User: A glutamate sits in a loop of azurin, between a proline and a histidine, at the site facing a 94-residue minibinder. How does the binder meet this surface?

Azurin target: MKGLFRYLFVGVLLGATGVSAASPKCQLTIHSDDQIYWDVSDIKVSNACKNFTVTLIHDGQLSKDVMGHNWVLAKTEDSEPLLRALITEKSNDYLSDDPRIIAHTKLLGGGQVSMVTFEVSKLQLGQAYSFFCSYPEHVGLMHGTLELIED

Starting binder: MELLKLSLVGSILQMQLVIIAKYAQEIKEKGSLNGEEIEKLEKVFDIVKEISIKLFEEVVSKTSLSEEEKKEVVEEFKEFLDKLSDEILERFSQ

The two are predicted to dock like this:
């Protein structure tokens, strides 16, 4: 059963002929799950990139109402006060128009995917950035650092 | 700092319910539980929730949060635990 589904998935990927344009170093895929976990804790963004793309995948089965995950980027110094504001935004998936948000994905439940692309010009060399999940209580296990680097 | 610490404790306590449910399904081999097994799991969840709430309240009581904020974070934690346990039981009974 599972083998047939994997073959169909692989076949679809192999048929995608338009994949040759993107630079792997200007994009990143983050896998999250039902264990309040994601597989990336440190992101380095090259200043050779004009844009940087984050793809967040929720590999779990639970809904966003009980196991929601998003990815929110901010300056490290803004992260705690920003998170305090965002956790009150339940009716807006724990997101807002707060200018301290540099970039964010949607809030995902299991089986969902969200992409965000931001201009690398929003980042400064030597500035500390943090990313986190803004779903209440998830930041304890779902956070990390981002920095702009020179190639 | 205090928010990150509370979030870490809260996440660990919530994750216990997910781990227990996954382990119960692995023992069953089919990925779903029958009615008797769901009732037993529900009783285990009640005990784990009661203990988790007491532990979370203790951690919150030691913070510099206002009394209003302490009450709010504890109530939100209880709500998240209840929603999580209900959804786990519902999904795993299928």

Reply: Binder helix 1 runs past that glutamate, Glu137, and the target's Ile36, Val139, Gly140 and Leu141. Helix 3 meets target Pro136 and the loop from Gln61 to Val66. All structures and outcomes here are computed predictions about the interface, not measurements. Each trial is compared with the best design so far, called the reference.

User: What's K22S likely to do to binding?

Reply: Likely diminish it. Binder Lys22, in helix 1, only grazes target Gln35, yet with serine the binder cannot be placed reliably. So faint a contact does not explain the loss.

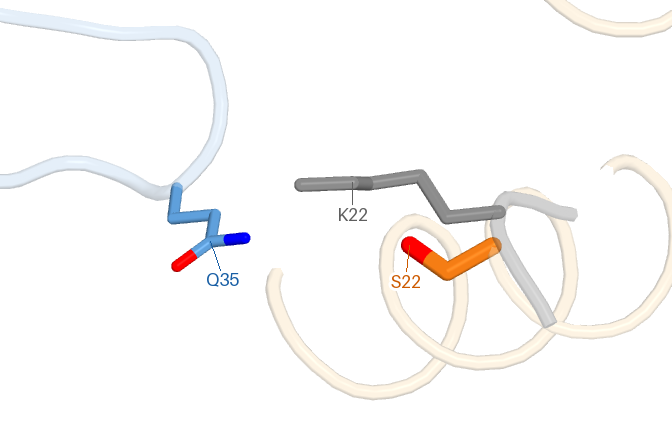
K22S overlaid on the earlier pose near target Gln35, with the old side chain gray, the new one orange and target residues blue. Only one of the repeated predictions is pictured each time, with dashes for its possible hydrogen bonds; the text counts only contacts that most of the models share.

User: How does K83F compare with the reference in affinity?

Reply: It is predicted to fall short. Binder Lys83, in helix 3, lies near the like charge of target Lys90. Phenylalanine removes that pairing, but no dependable binding mode emerges.

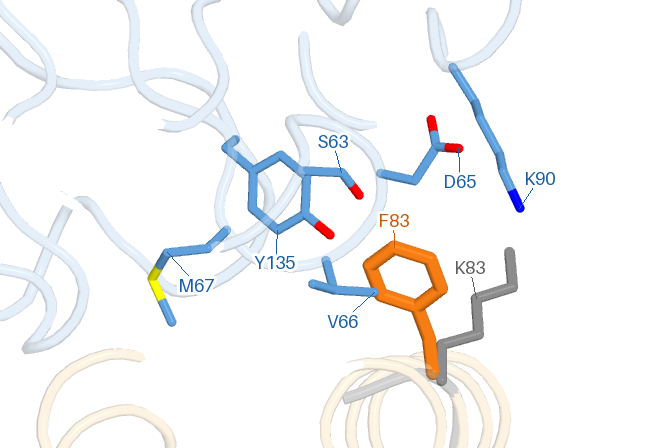
K83F overlaid on the earlier pose, with target Val66, Lys90 and Tyr135.

User: Is L84N likely to gain or lose affinity?

Reply: Likely to lose it. Binder Leu84 rests against target Val66, and the asparagine variant has no clear placement. A polar amide is probably a poor partner for valine's methyl groups.

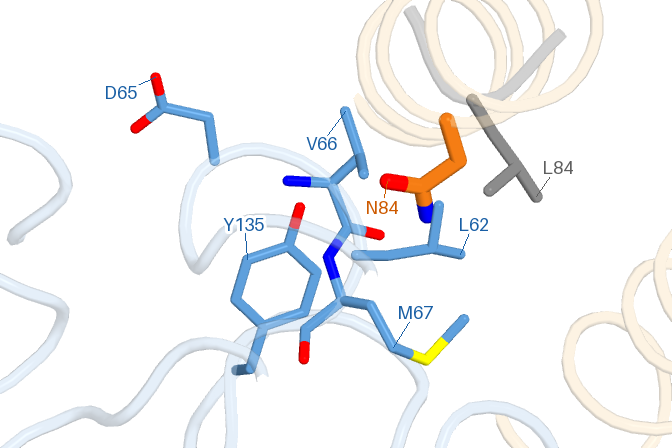
L84N overlaid on the earlier pose, with target Leu62, Val66 and Met67.

User: Does K83Y improve affinity?

Reply: No, predicted affinity drops. Like phenylalanine, tyrosine removes the charge near target Lys90 and leaves the pose uncertain. Relieving that repulsion appears insufficient to help.

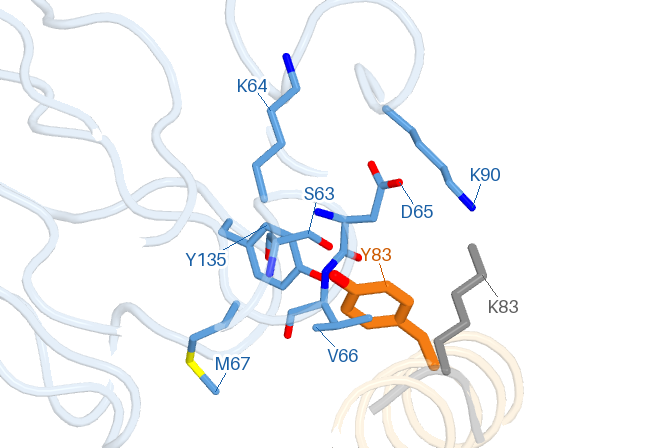
K83Y overlaid on the earlier pose, with target Val66, Lys90 and Tyr135.

User: Estimate whether L8D improves, impairs or maintains binding.

Reply: It likely impairs it. Binder Leu8, in helix 1, covers target Gly140 and Leu141, whereas aspartate yields no convincing complex. Burying a carboxylate against this nonpolar patch is probably costly.

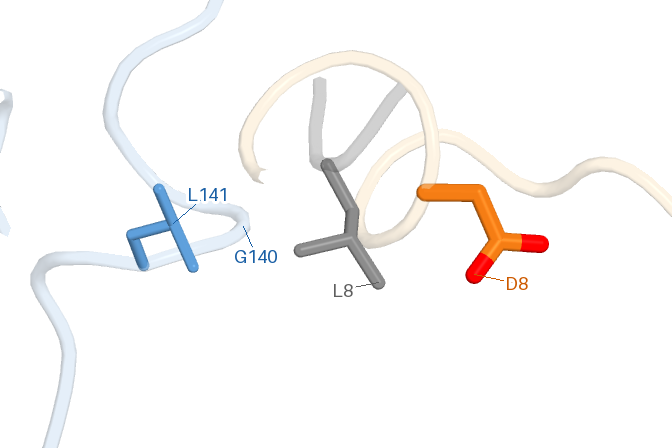
L8D beside target Gly140 and Leu141.

User: What is F80E likely to do to binding?

Reply: Likely enhance it greatly, and this variant becomes the reference. Binder Phe80, in helix 3, lies against target Pro136, while the glutamate only brushes target Glu137. Elsewhere, binder Ser11 loses its hydrogen bond to the Glu137 backbone, binder Phe56 leaves Glu137, and binder Glu79 loses its salt bridge to target Lys90. These losses do not explain the gain, though the position may suit a flexible polar side chain better than a ring.

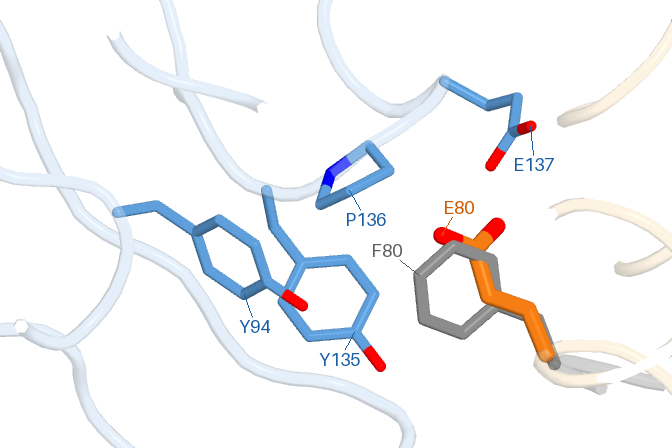
F80E with target Tyr135, Pro136 and Glu137.

User: How does L6Q measure up to this reference?

Reply: Its predicted affinity falls far short. Binder Leu6 has only marginal contact with target Glu137, yet glutamine leaves the pose unresolved. The leucine may support the binder's own fold, which the interface contacts cannot establish.

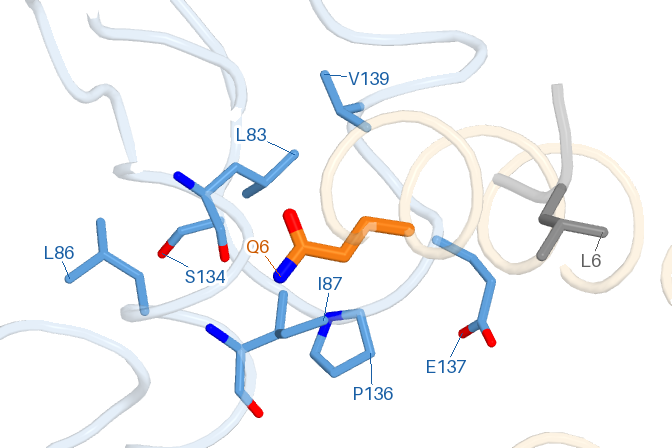
L6Q overlaid on the earlier pose, with target Leu83, Ile87 and Glu137.

User: Assess whether K22L gains or loses affinity.

Reply: It likely loses a great deal. The light touch of binder Lys22 on target Gln35 again gives way to an uncertain pose. Since both a small polar residue and a hydrophobic one fare worse, lysine's charge or reach may matter.

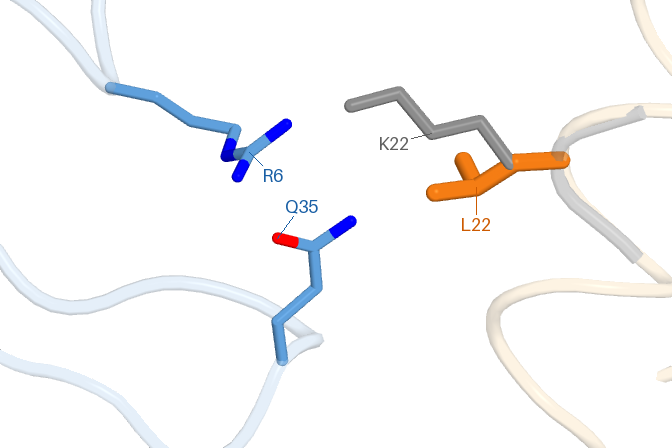
K22L overlaid on the earlier pose, with target Arg6 and Gln35.

User: Does Q14K raise the binder's affinity?

Reply: Yes, predicted affinity improves, and Q14K joins F80E in the reference. Binder Gln14, in helix 1, hydrogen-bonds to target Glu137. Lysine forms a salt bridge there and also leans on target Ile36. It plausibly suits both neighbors, offering a positive tip to the acid and a hydrocarbon stem to the isoleucine.

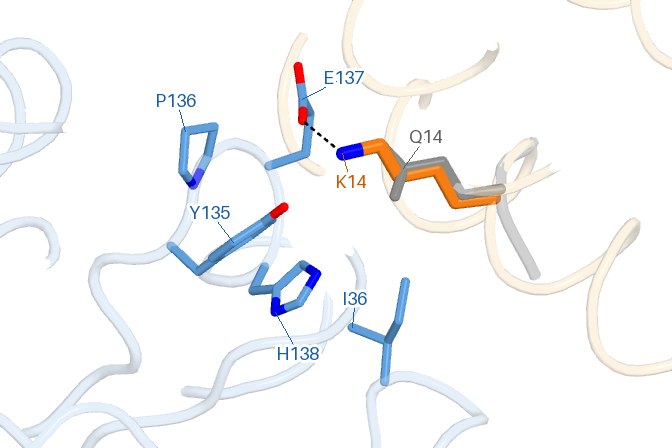
Q14K with target Ile36, Glu137 and His138.

User: Would I20V improve, impair or maintain binding?

Reply: Likely maintain it, so the reference keeps Ile20. Neither side chain at this helix 1 position touches the target consistently. Binder Ile12 gains contact with target Leu141, while binder Glu80 loses its packing against target Tyr135, with no clear net effect.

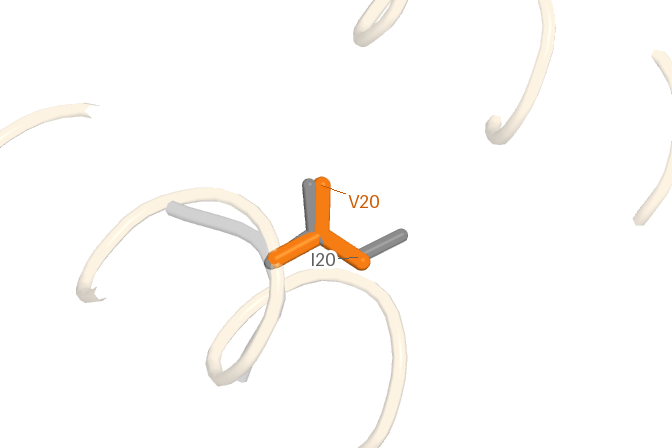
I20V, with no target residue near enough to draw.

User: What's the likely effect of K83W on binding?

Reply: Likely almost none, and Lys83 stays. Tryptophan replaces the like-charge pairing with packing against target Lys90. Meanwhile, binder Glu80 loses its hydrogen bond and packing with target Tyr135 and sits near the negative target Glu137, perhaps cancelling any benefit. The reference has changed since the phenylalanine and tyrosine trials, so the three rings cannot be compared directly.

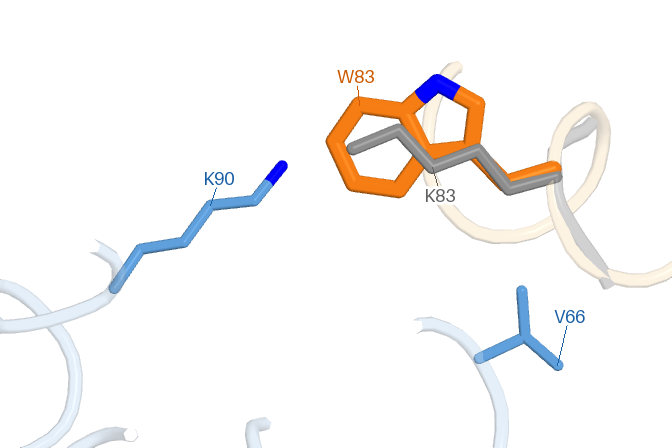
K83W with target Val66 and Lys90.

User: How does V18R compare with the reference?

Reply: It is expected to bind far more weakly. Binder Val18, in helix 1, fits against target Asp34 and Gln35, but arginine gives no trustworthy pose. Despite the nearby acid, it may be too long for this spot.

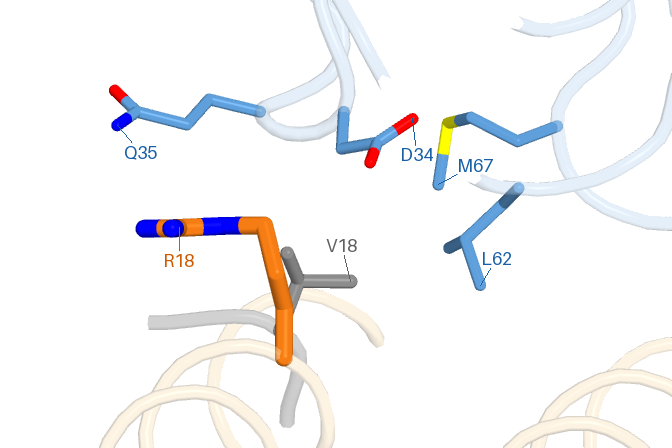
V18R with target Asp34, Gln35 and Leu62.

User: Is S7L likely to gain affinity or lose it?

Reply: Likely to lose it, by a wide margin. Binder Ser7 sits against target Glu137, and leucine also reaches target Leu83 and Val139. Binder Leu3, however, loses contact with that Leu83, and a new salt bridge from binder Glu80 to target Lys90 does not rescue the variant. The added bulk may crowd a place where helix 1 needs to lie close.

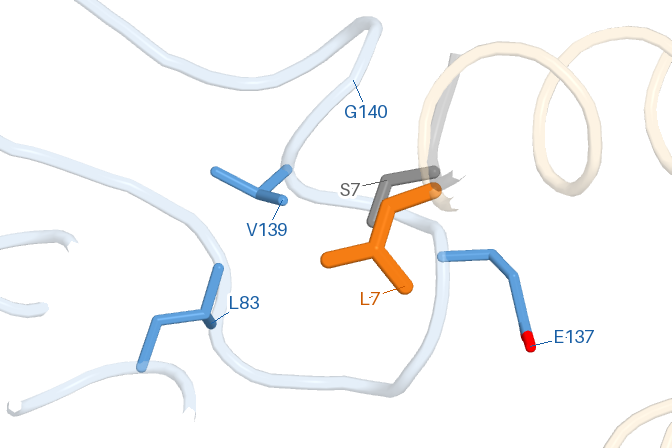
S7L with target Leu83, Glu137 and Val139.

User: Do G10K and S11T together improve affinity?

Reply: No, modelled affinity drops sharply. Binder Gly10 scarcely meets target Glu137, whereas lysine lies against it and forms a salt bridge. At binder position 11, serine's packing with target Ile36, Glu137 and Leu141 gives way to a threonine hydrogen bond to the Glu137 backbone. The binder shifts, parting its Leu3 from target Leu83 and its Leu4 from target Val139. Larger residues may unseat the helix, although neither substitution can be blamed alone.

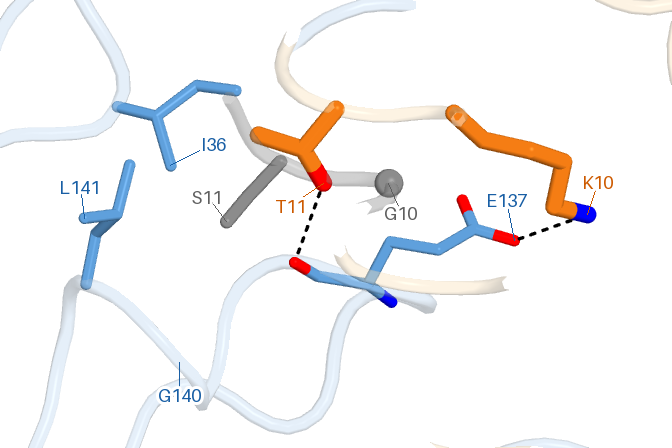
G10K and S11T with target Ile36, Glu137 and Leu141.

User: Estimate whether E26I with E80R improves, impairs or maintains binding.

Reply: The pair likely improves it, and both enter the reference. Binder position 26 has no lasting target contact before or after. At binder position 80, glutamate's hydrogen bond and packing with target Tyr135 are exchanged for arginine lying against target Pro136 and forming a salt bridge with Glu137.

Binder Lys14 and Phe77 also gain packing against Glu137, and Lys14 hydrogen-bonds to target His138, while binder Val18 and Ile88 lose contact with target Gln35 and Leu62, respectively. Another positive charge beside Glu137 is a plausible cause, but no trial separates it from E26I.

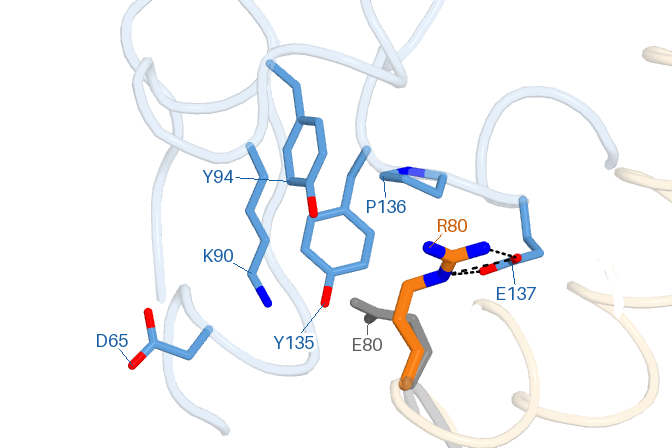
E80R with target Tyr135, Pro136 and Glu137.

User: What are L3R and L8Y together likely to do to binding?

Reply: Likely diminish it greatly. Binder Leu3 nestles against target Leu83 and Arg84, whereas arginine merely skims target Ile87. Binder Tyr8 keeps leucine's contact with target Gly140. Along the helix, Ser7 loses contact with target Glu137, and Met15 and Ile19 with target Gln35. Repulsion from Arg84 or the bulk of tyrosine could each contribute.

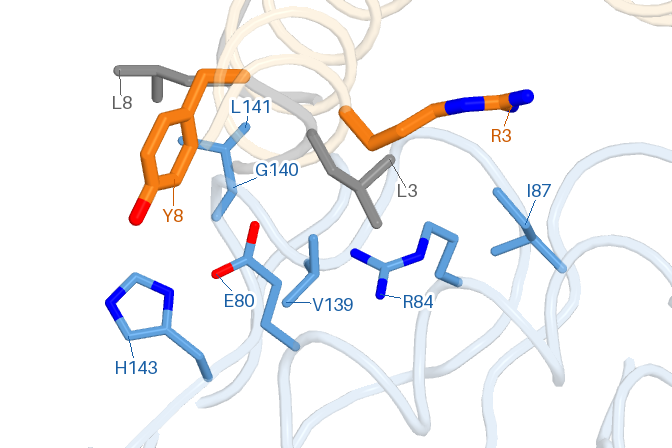
L3R and L8Y with target Arg84, Ile87 and Gly140.

User: Where does M15F stand against the reference?

Reply: Its predicted affinity matches closely, so Met15 stays. Binder Met15 touches target Gln35 and Leu141, while phenylalanine keeps only Gln35. Binder Val18 trades target Asp34 for Gln35, binder Ile19 leaves Gln35, and binder Lys14 loses its hydrogen bond to target His138. This region seems to tolerate some rearrangement.

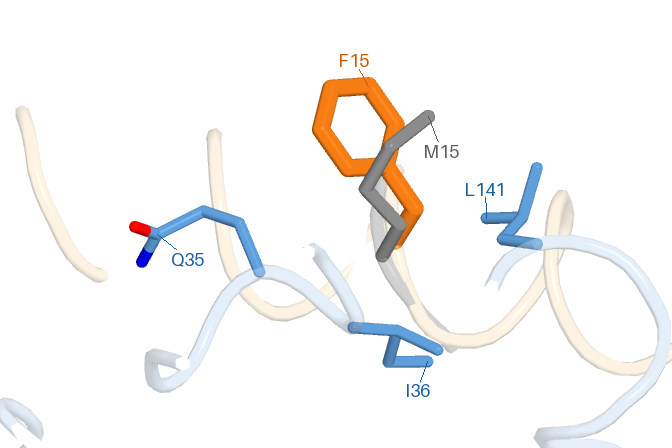
M15F with target Gln35, Ile36 and Leu141.

User: Assess whether L3Q with E87M gains or loses affinity.

Reply: It likely loses heavily, and no reliable pose emerges. In the reference, binder Leu3 contacts target Leu83 and Arg84. Binder Glu87 lies against target Leu62, Ser63 and Val66, hydrogen-bonding to both the backbone and side chain of Ser63. Methionine is a poor substitute in such bonds, and glutamine is more polar than leucine, so either change could be responsible.

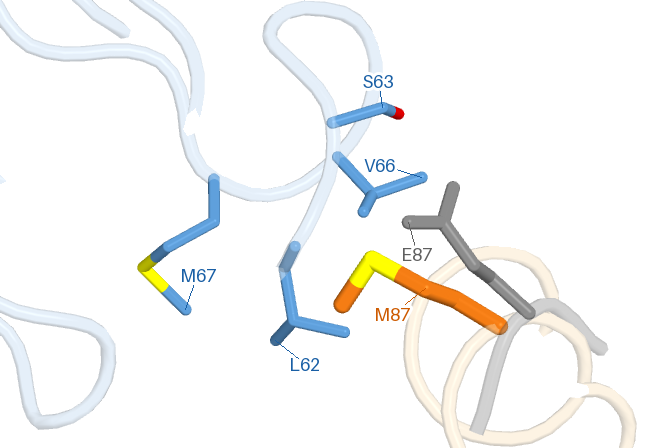
E87M overlaid on the earlier pose, with target Leu62, Ser63 and Val66.

User: Which design is best overall, and what does this target want from a binder?

Reply: The best carries Q14K, E26I and F80R relative to the start. It is predicted to bind far better, with a confidently modelled interface.

Final binder: MELLKLSLVGSILKMQLVIIAKYAQIIKEKGSLNGEEIEKLEKVFDIVKEISIKLFEEVVSKTSLSEEEKKEVVEEFKERLDKLSDEILERFSQ

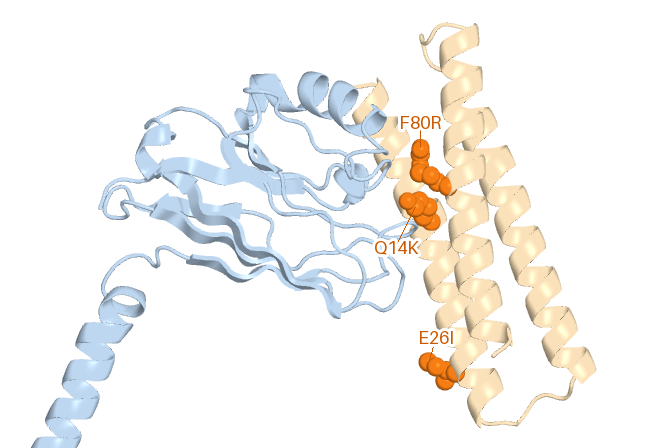
The final complex, with azurin pale blue, the binder pale orange and side chains that differ from the start as orange spheres.

The predictions favor long, positive side chains around target Glu137: lysine at binder position 14 and, alongside Ile26, arginine at 80. Glutamate also beats phenylalanine at 80, so charge alone cannot explain that position.

On binder helix 1, they favor keeping Leu3 against target Leu83 and Arg84, Leu8 over target Gly140, and compact Val18 beside target Asp34. Small residues appear preferable at 7, 10 and 11, although the last two change only as a pair, while 15 accepts methionine or phenylalanine. On helix 3, they favor hydrophobic Leu84 against target Val66 and, less certainly, Glu87 as a hydrogen-bond partner for target Ser63.

The predictions argue against bulk where helix 1 lies close to the target, polar replacements for the interface leucines, and phenylalanine or tyrosine at binder position 83. They also favor retaining binder Leu6 and Lys22, however lightly these touch azurin.